# Reading a HutD-family surface, one substitution at a time

The target here is a HutD family protein from an unclassified Flavobacterium, and the binder is a 65-residue minibinder. Every structure described below, and every verdict on binding, came out of a computation; none was measured in a laboratory.

Target sequence: MNYKIISKNNLKTTTWQGGTTTELYIFPEDTNYQERNFDFRISTAEISLEQSSFTPLPNTNRELMLLEGSIEIIHESHYSKKMNKFDIDSFKGDWKTSAKGTCIDFNIMSKEKYNGKIEALNSESKHKRHLNNTSDFLILYIYKGEILVEIENDIIQLVKGNVLVLNKKVNIEINFTKTSEIIVSKIDIK

Starting design: VNRTPSDQEIFEALAEEHAARLKFLGATSLDGEDKQIVHEKVMKQLGVTDIERVRRLHAQVEAES

Predicted complex (target, then binder):
Amino acid sequence: MNYKIISKNNLKTTTWQGGTTTELYIFPEDTNYQERNFDFRISTAEISLEQSSFTPLPNTNRELMLLEGSIEIIHESHYSKKMNKFDIDSFKGDWKTSAKGTCIDFNIMSKEKYNGKIEALNSESKHKRHLNNTSDFLILYIYKGEILVEIENDIIQLVKGNVLVLNKKVNIEINFTKTSEIIVSKIDIK
Amino acid sequence: VNRTPSDQEIFEALAEEHAARLKFLGATSLDGEDKQIVHEKVMKQLGVTDIERVRRLHAQVEAES
Repeated sequence: MNYKIISKNNLKTTTWQGGTTTELYIFPEDTNYQERNFDFRISTAEISLEQSSFTPLPNTNRELMLLEGSIEIIHESHYSKKMNKFDIDSFKGDWKTSAKGTCIDFNIMSKEKYNGKIEALNSESKHKRHLNNTSDFLILYIYKGEILVEIENDIIQLVKGNVLVLNKKVNIEINFTKTSEIIVSKIDIK
Repeated sequence: VNRTPSDQEIFEALAEEHAARLKFLGATSLDGEDKQIVHEKVMKQLGVTDIERVRRLHAQVEAES
């Protein structure tokens, strides 16, 4: 079976001056953010500062989604953008980027040979959702609520704070068991 | 550690580590997560446990750079 479940209690949270960062997944798993030797890293952060800046990351792409709050993200010499819940901004890690406002965000950092995309899936009037997965990695983060995921012959319950990592190109079926907000990360190796 | 480092010792270690981190990343500034990495490394190196003292001294390093 080529999937992994990470419970909320096993996630690493770092508290810093002005916020927290929770690492949801890092690949390869024996790499770390301090050494910058990862291929991709998925994190969520709570930003309590009204002004913040991003450390530039050469040869890295960023996909950033807001989960709560509102900000203006500012890419010097490129553009500025106002963002609300579930808005997404895709930008280069080596840009000089800052933000105005407080938020909770969701971020994929990926080296340039990897392609990362974020999507929010919410519960709808239908209780089933089929994902036709063609990505090298499919990663689900249960931001709110609860789901059952069917992968091949397995049925898996995921609750708030859980992360599912699927490193296999197989289709899945999501059954929303209550009102839920699921953040889907798709990572492809170029 | 049995001896508490002086403000000057902490300031100099922070300045050195901050500059090393910038060079390693190819960056001109550090975000909060990278600043925390600098703080924790210096605290471990010198045996300092007072994070607020370290944060104040690091802010002085930034103001002087």

The starting design used three helices and a loop to cover a mixed patch of the target. From helix 1, the binder's Arg21, Phe24 and Leu25 met a target stretch running from Gln34 to Arg36. In the loop that follows, the binder's Asp31 lay against the target's Phe54 and Thr55 and hydrogen-bonded with Thr55. On helix 2, Glu33 and Asp34 formed salt bridges with the target's Arg41 and Arg36, while Gln36 and Ile37 covered the target's Thr14, Thr15, Trp16, Tyr33 and Gln34. Helix 3 contributed Arg55, resting on the target's Gln17.

Each trial changed the reference, meaning the best-predicted design so far. A variant became the new reference only if it was predicted to bind better.

## Trial 1: glutamate 33 to arginine

The binder's Glu33, on helix 2, sat against the target's Thr21 and Tyr33 and formed a salt bridge with the target's Arg41. The substitution replaced its negative charge with a positive one.

In the glutamate 33 to arginine variant, recognition of the target was predicted to be far poorer than in the reference, which stayed in place. The model could not place the variant reliably, so there were no new contacts to read. A likely reason is repulsion between the new arginine and the target's Arg41.

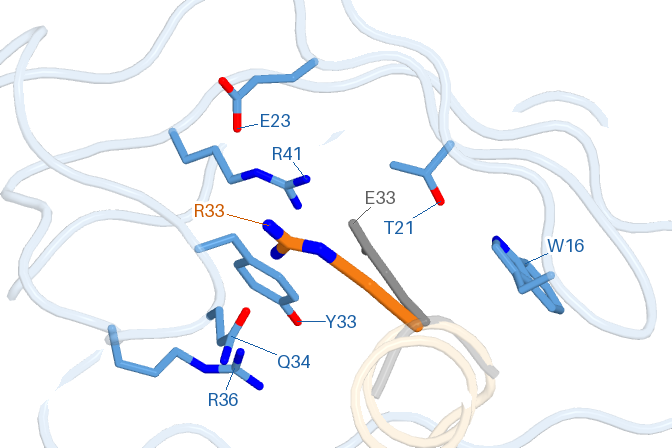
Close-up of glutamate 33 to arginine, laid onto the earlier design's pose, with the old side chain in gray, the new one in orange and target residues, including Tyr33 and Arg41, in blue. Each close-up shows one of several predicted models, with close polar atoms joined by dashes; the text goes by what most predictions agree on, which may be fewer bonds.

## Trial 2: leucine 25 to arginine

Leu25, on helix 1 of the binder, rested against the target's Arg36. This substitution exchanged a greasy side chain for a long, charged one.

Under leucine 25 to arginine, predicted affinity for the target went down by a wide margin, and the reference was kept. Again the model gave no dependable placement. Arginine would bring a second positive charge towards the target's Arg36, which probably counted against it.

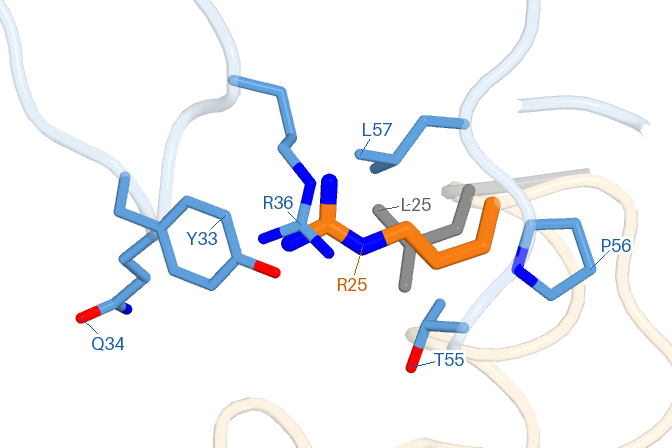
Close-up of leucine 25 to arginine, laid onto the earlier design's pose, with the target's Arg36 and Leu57 among the residues drawn.

## Trial 3: serine 29 to tyrosine

Ser29 lay in the binder's loop between helices 1 and 2, where its small side chain hardly reached the target's Thr55. Tyrosine offered an aromatic ring and a hydroxyl group.

The effect of serine 29 to tyrosine on target engagement was a predicted improvement relative to the reference. Tyr29 covered the target's Ser53, Phe54, Pro56 and Lys96, and its side chain hydrogen-bonded to the backbone of Phe54. The larger surface is the probable source of the gain. This variant became the new reference.

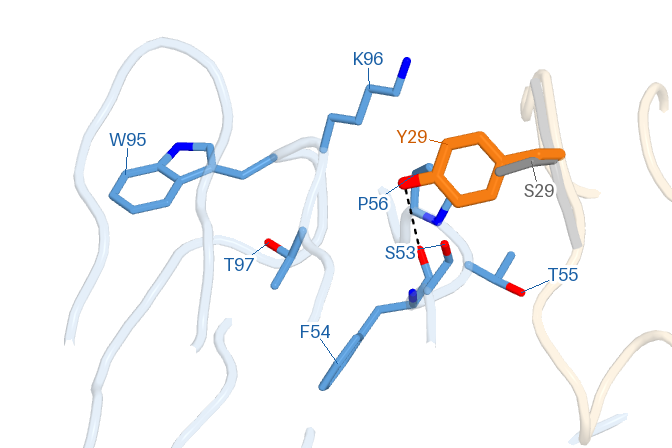
Close-up of serine 29 to tyrosine, with the target's Ser53, Phe54, Pro56 and Lys96 among the residues drawn.

## Trial 4: aspartate 34 to methionine

The binder's Asp34, on helix 2, paired its charge with the target's Arg36 and both touched and hydrogen-bonded to Thr55. Methionine is similar in reach but nonpolar.

It was binding to the target that was assessed for the aspartate 34 to methionine variant, and it was predicted to bind less strongly than the reference, which was retained. Met34 lay against the target's Tyr33 instead. Nearby, Leu25 gained the target's Leu57, but Arg21 no longer rested on Gln34. The loss of Asp34's polar contacts, which methionine could not replace, plausibly outweighed the gains.

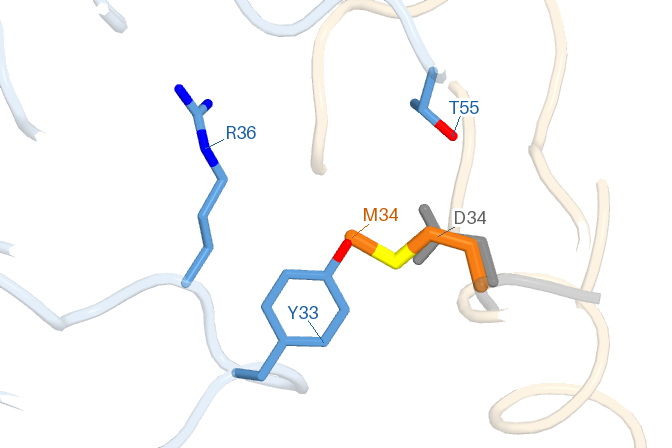
Close-up of aspartate 34 to methionine, with the target's Tyr33, Arg36 and Thr55.

## Trial 5: arginine 55 to tyrosine

Arg55, on the binder's helix 3, rested on the target's Gln17 at the edge of the interface. Tyrosine removed the charge and added a ring.

The arginine 55 to tyrosine variant probably bound more strongly, according to the prediction, and it became the new reference. Tyr55 touched the same residue, Gln17, while Phe24 on helix 1 lost its contact with the target's Arg36. Nothing in these contacts explains the improvement.

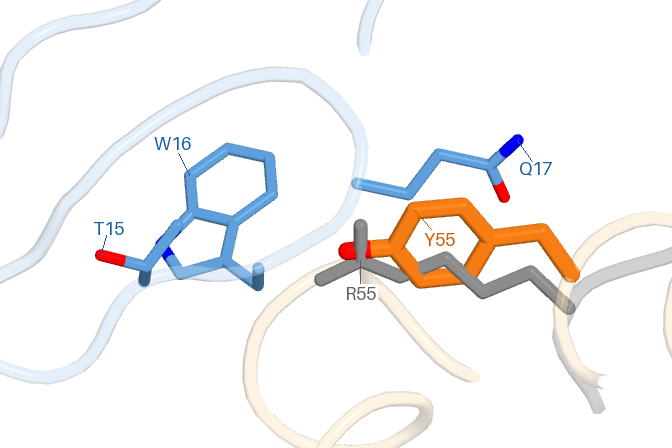
Close-up of arginine 55 to tyrosine, with the target's Thr15, Trp16 and Gln17.

## Trial 6: phenylalanine 24 to isoleucine

In the reference, the binder's Phe24 lay against the target's Glu35. Isoleucine kept the greasy character but gave up the aromatic ring.

With phenylalanine 24 to isoleucine, the binder was predicted to rank below the reference, which did not change. Ile24 held no steady contact with the target. Asp34 and Ile37 gained contacts with the target's Tyr33, but Asp31 lost hydrogen bonds to Thr55 and Tyr29 moved off Ser53. The missing ring is the likeliest cause.

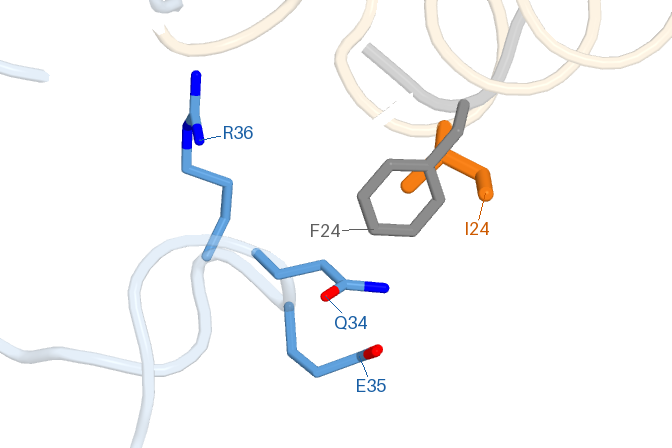
Close-up of phenylalanine 24 to isoleucine, with the target's Gln34, Glu35 and Arg36.

## Trial 7: isoleucine 37 to threonine

Ile37, on helix 2 of the binder, rested on the target's Gln34. Threonine is a little smaller and more polar.

In the isoleucine 37 to threonine variant, recognition of the target was predicted to be about equal to that of the reference, so the isoleucine stayed. Thr37 kept the contact with Gln34, which fits the absence of a clear change: a polar partner can sit beside either side chain.

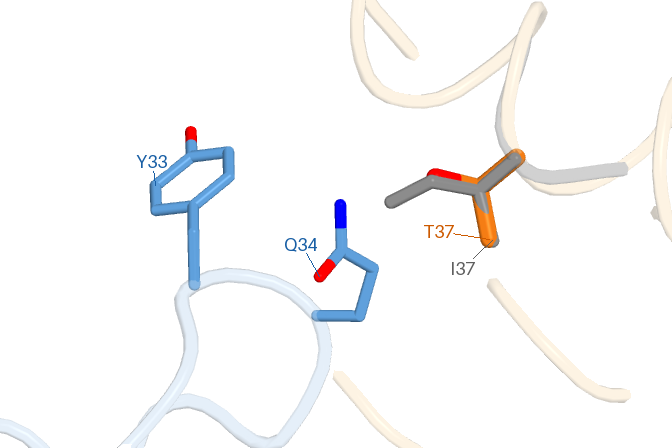
Close-up of isoleucine 37 to threonine, with the target's Tyr33 and Gln34.

## Trial 8: serine 6 to alanine, with arginine 21 to tyrosine

Two helix 1 substitutions were made together. The binder's Ser6 had no steady contact with the target. Arg21 lay on the target's Gln34 and hydrogen-bonded to its backbone, but also sat close to the like-charged Arg36.

Under serine 6 to alanine with arginine 21 to tyrosine, predicted affinity for the target went up, and both substitutions were carried forward. Tyr21 kept the hydrogen bond to Gln34's backbone and added one to Arg36; Ala6 still touched nothing. Elsewhere, Leu25 reached the target's Leu57 and Glu33 reached Trp16, while Gln36 lost a hydrogen bond to Thr15's backbone. Relief of the charge clash may have helped, but this trial cannot divide the credit.

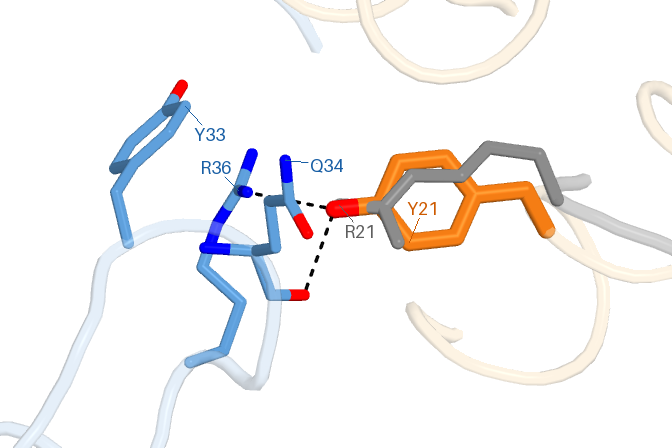
Close-up of arginine 21 to tyrosine, with the target's Tyr33, Gln34 and Arg36.

## Trial 9: leucine 25 to phenylalanine, with tyrosine 29 to serine

The binder's Leu25 now touched the target's Arg36 and Leu57. Tyr29 covered Phe54, Pro56 and Lys96 and hydrogen-bonded to Phe54's backbone. One substitution enlarged a side chain; the other restored the original serine.

The effect of the pair on target engagement was predicted to be a large reduction relative to the reference, which remained. Phe25 kept Arg36 but lost Leu57, and Ser29 made only marginal contact. Tyr21 also lost both its hydrogen bonds. Losing the tyrosine's surface probably contributed, given trial 3, but the two effects cannot be separated.

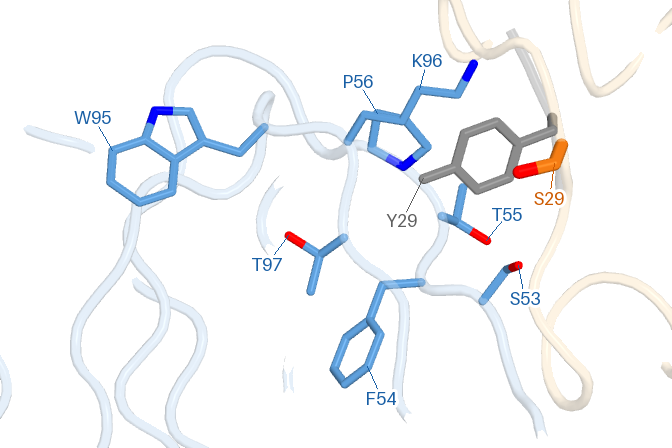
Close-up of tyrosine 29 to serine, with the target's Phe54, Pro56 and Lys96 among the residues drawn.

## Trial 10: aspartate 34 to serine

Asp34 of the binder now hydrogen-bonded to the target's Tyr33 and Thr55, lay against Tyr33 and kept its salt bridge with Arg36. Serine is smaller and uncharged, but still polar.

Binding to the target was again what was assessed, and the aspartate 34 to serine variant was predicted to bind about as strongly as the reference, which was kept. Ser34 hydrogen-bonded to Tyr33, Arg36 and Thr55. Retained polarity may explain why serine was tolerated where methionine was not.

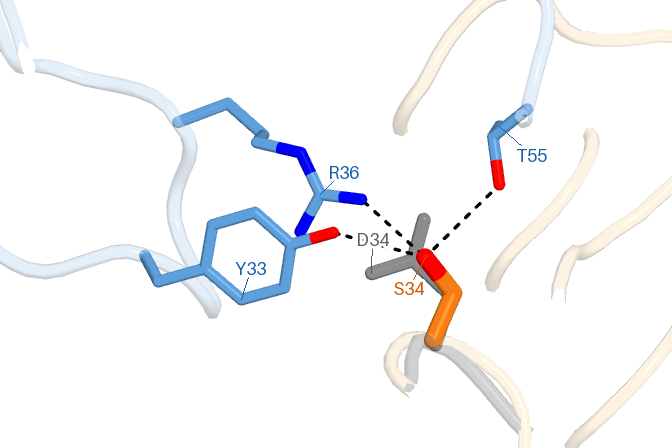
Close-up of aspartate 34 to serine, with the target's Tyr33, Arg36 and Thr55.

## Trial 11: phenylalanine 24 to asparagine

Phe24 still rested on the target's Glu35. Asparagine put a small polar group in its place.

The phenylalanine 24 to asparagine variant probably bound less strongly, by the model's reckoning, and the reference stood. Asn24 made no steady contact. Leu25 lost the target's Leu57 and Ala27 lost Pro56, though Asp31 gained Ser53. As with isoleucine, the absent aromatic ring is a reasonable explanation.

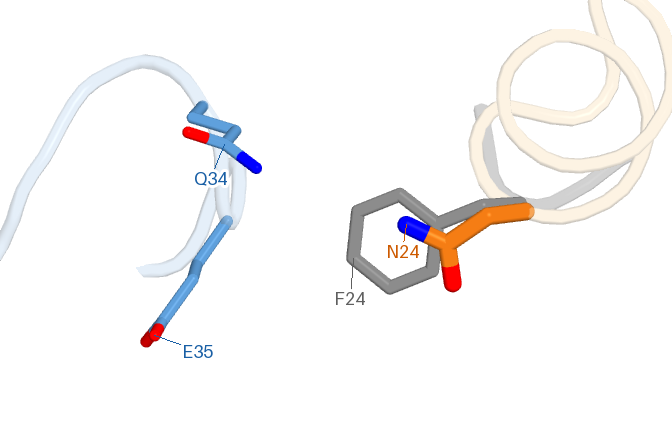
Close-up of phenylalanine 24 to asparagine, with the target's Gln34 and Glu35.

## Trial 12: leucine 25 to methionine

Leu25 bridged the target's Arg36 and Leu57. Methionine is also nonpolar, but longer and more flexible.

With leucine 25 to methionine, the binder was predicted to rank below the reference, so leucine was retained. Met25 kept Arg36 but lost Leu57. In the loop, Asp31 lost its contact with Phe54 and hydrogen bonds to Thr55. The lost greasy contact with Leu57 may be part of the reason.

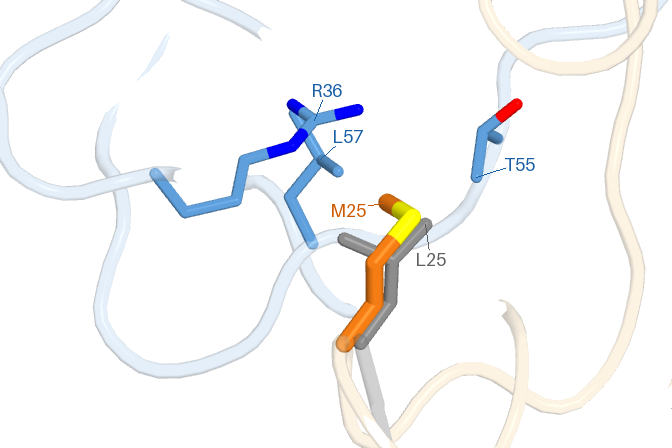
Close-up of leucine 25 to methionine, with the target's Arg36, Thr55 and Leu57.

## Trial 13: tyrosine 21 to phenylalanine

The binder's Tyr21 hydrogen-bonded to the target's Arg36 and to the backbone of Gln34. Phenylalanine kept the ring and removed only the hydroxyl.

In the tyrosine 21 to phenylalanine variant, recognition of the target was predicted to be about equal to that of the reference, which was unchanged. Phe21 stayed near Gln34 and Arg36 without firm contact. The ring may therefore matter more here than the hydrogen bonds.

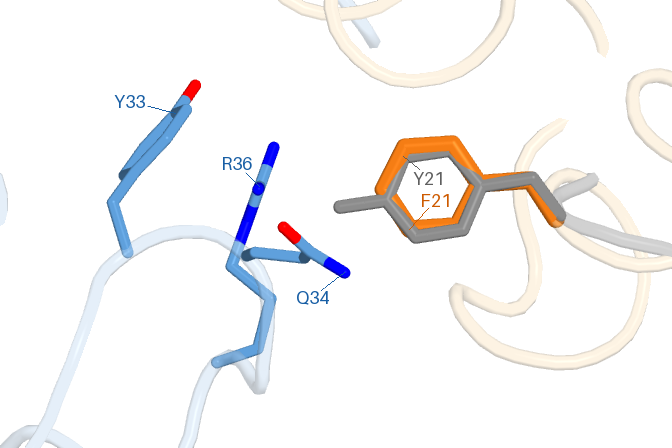
Close-up of tyrosine 21 to phenylalanine, with the target's Tyr33, Gln34 and Arg36.

## Trial 14: glycine 32 to aspartate

Gly32, at the start of the binder's helix 2, only brushed the target's Trp16. Aspartate added a short, charged side chain.

Under glycine 32 to aspartate, predicted affinity for the target held roughly steady, and glycine was kept. Asp32 rested on Trp16 and Glu33 gained a hydrogen bond to Thr21, but Tyr21 lost its hydrogen bond to Arg36. These gains and losses may have offset one another.

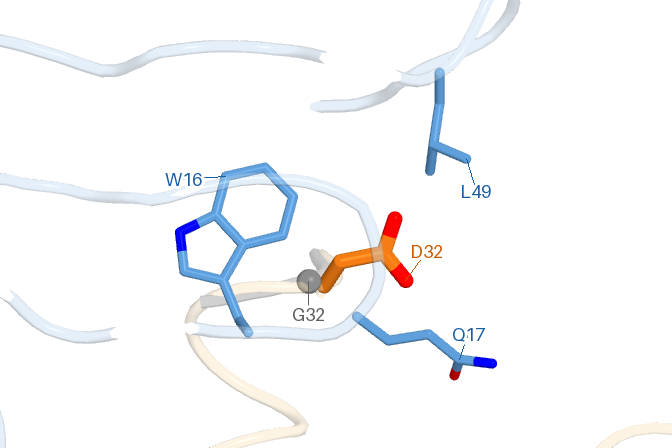
Close-up of glycine 32 to aspartate, with the target's Trp16, Gln17 and Leu49.

## Trial 15: phenylalanine 24 to glycine

This substitution removed the whole side chain that the binder's Phe24 laid against the target's Glu35.

The effect of phenylalanine 24 to glycine on target engagement was predicted to be a large reduction relative to the reference, which was kept. Gly24 had no steady contact, and Asp31 exchanged its contact with Phe54 for one with Ser53. Loss of the aromatic bulk is the simplest reading; glycine's flexibility within a helix may have added to it.

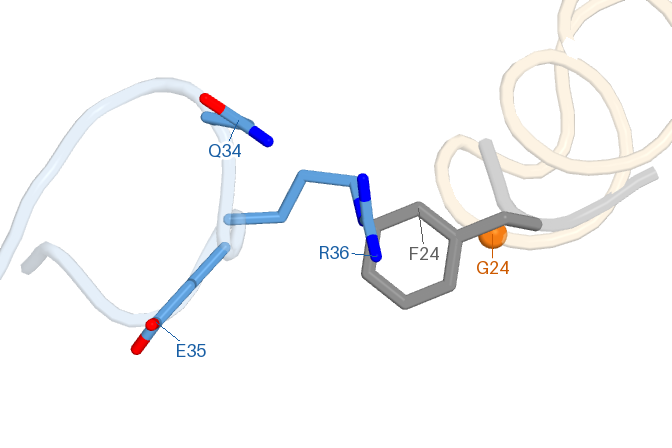
Close-up of phenylalanine 24 to glycine, with the target's Gln34, Glu35 and Arg36.

## Trial 16: tyrosine 29 to leucine

The binder's Tyr29 covered the target's Phe54, Pro56 and Lys96 and hydrogen-bonded to Phe54's backbone. Leucine is greasy but smaller, with no hydroxyl.

Assessed for binding to the target, the tyrosine 29 to leucine variant was predicted to bind about as strongly as the reference, and tyrosine stayed. Leu29 held only Pro56, and Leu25 lost Leu57, while Tyr21 gained Gln34. A nonpolar contact with Pro56 may be enough at this position.

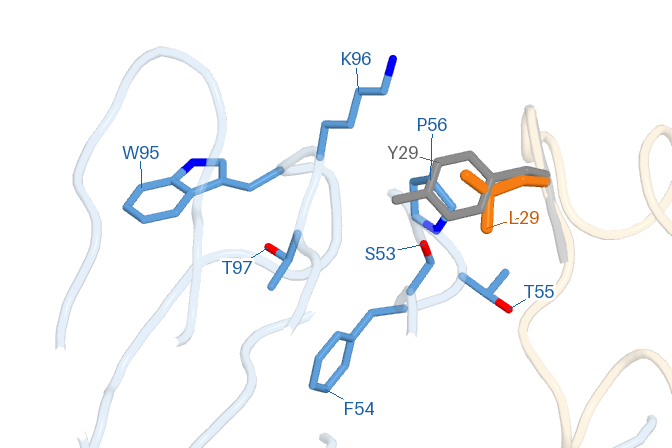
Close-up of tyrosine 29 to leucine, with the target's Phe54, Pro56 and Lys96 among the residues drawn.

## Trial 17: tyrosine 21 to serine

Here the binder's Tyr21 kept a hydroxyl but lost its ring, the reverse of the phenylalanine substitution.

The tyrosine 21 to serine variant probably bound far less strongly, the prediction suggested, and the reference held. Ser21 had no steady contact, Leu25 lost Leu57 and Ala27 lost Pro56. Taken with trial 13, this points to the aromatic ring as the feature that counts.

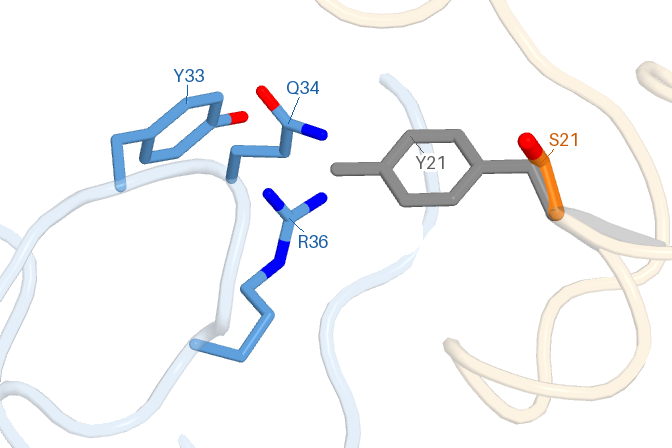
Close-up of tyrosine 21 to serine, with the target's Tyr33, Gln34 and Arg36.

## Trial 18: phenylalanine 24 to methionine

Methionine offered the binder's position 24 a long, nonpolar side chain without a ring.

With phenylalanine 24 to methionine, the binder was predicted to rank below the reference, which was left as it was. Met24 still rested on the target's Glu35, so that contact alone cannot account for phenylalanine's advantage. Asp31 lost Phe54 and hydrogen bonds to Thr55. An aromatic ring again seems to be what was missing.

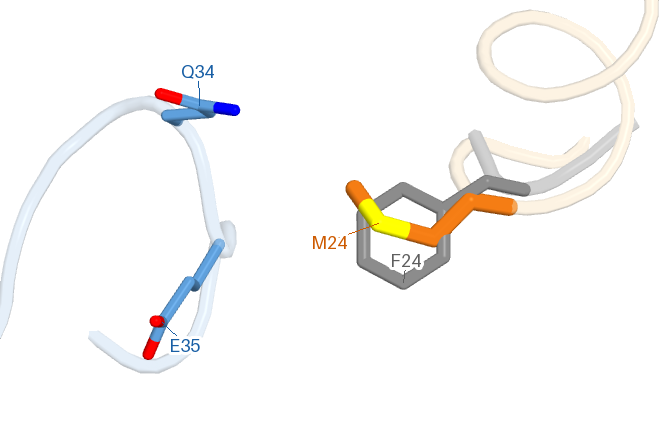
Close-up of phenylalanine 24 to methionine, with the target's Gln34 and Glu35.

## The final design

The best design overall was the one reached in trial 8. It carries serine 6 to alanine, arginine 21 to tyrosine, serine 29 to tyrosine and arginine 55 to tyrosine, and is predicted to bind far better than the starting design.

Final design: VNRTPADQEIFEALAEEHAAYLKFLGATYLDGEDKQIVHEKVMKQLGVTDIERVYRLHAQVEAES

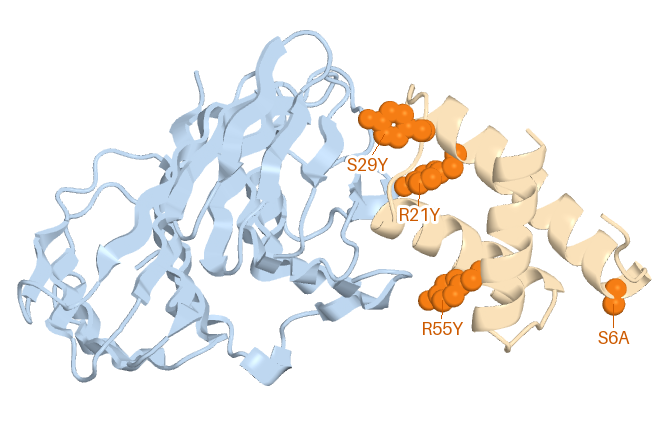
The whole final complex, with the target in pale blue, the binder in pale orange and the side chains that differ from the start as orange spheres.

## What this target wants from a binder

The predictions favor aromatic side chains on helix 1. Position 24 wants phenylalanine: isoleucine, asparagine, methionine and glycine all fared worse, glycine by a wide margin. Position 21 wants a ring, with tyrosine and phenylalanine about level and serine far behind. Between them, leucine suits position 25, beside the target's Arg36 and Leu57. Methionine was worse and arginine much worse, while phenylalanine was tried only alongside another substitution.

In the loop, position 29 favors a side chain large enough to cover the target's Pro56. Tyrosine and leucine were about equal, and serine was weaker. On helix 2, position 33 favors glutamate opposite the target's Arg41, and position 34 favors a polar residue, aspartate or serine, near Tyr33, Arg36 and Thr55. Positions 32 and 37 tolerated the one change each received. Tyrosine at position 55 was favored for reasons the contacts do not show, and alanine at position 6 remains untested by itself.

What to avoid, on these predictions, is new positive charge facing the target's Arg36 and Arg41, a nonpolar side chain at position 34, and small residues where helix 1 and the loop need bulk.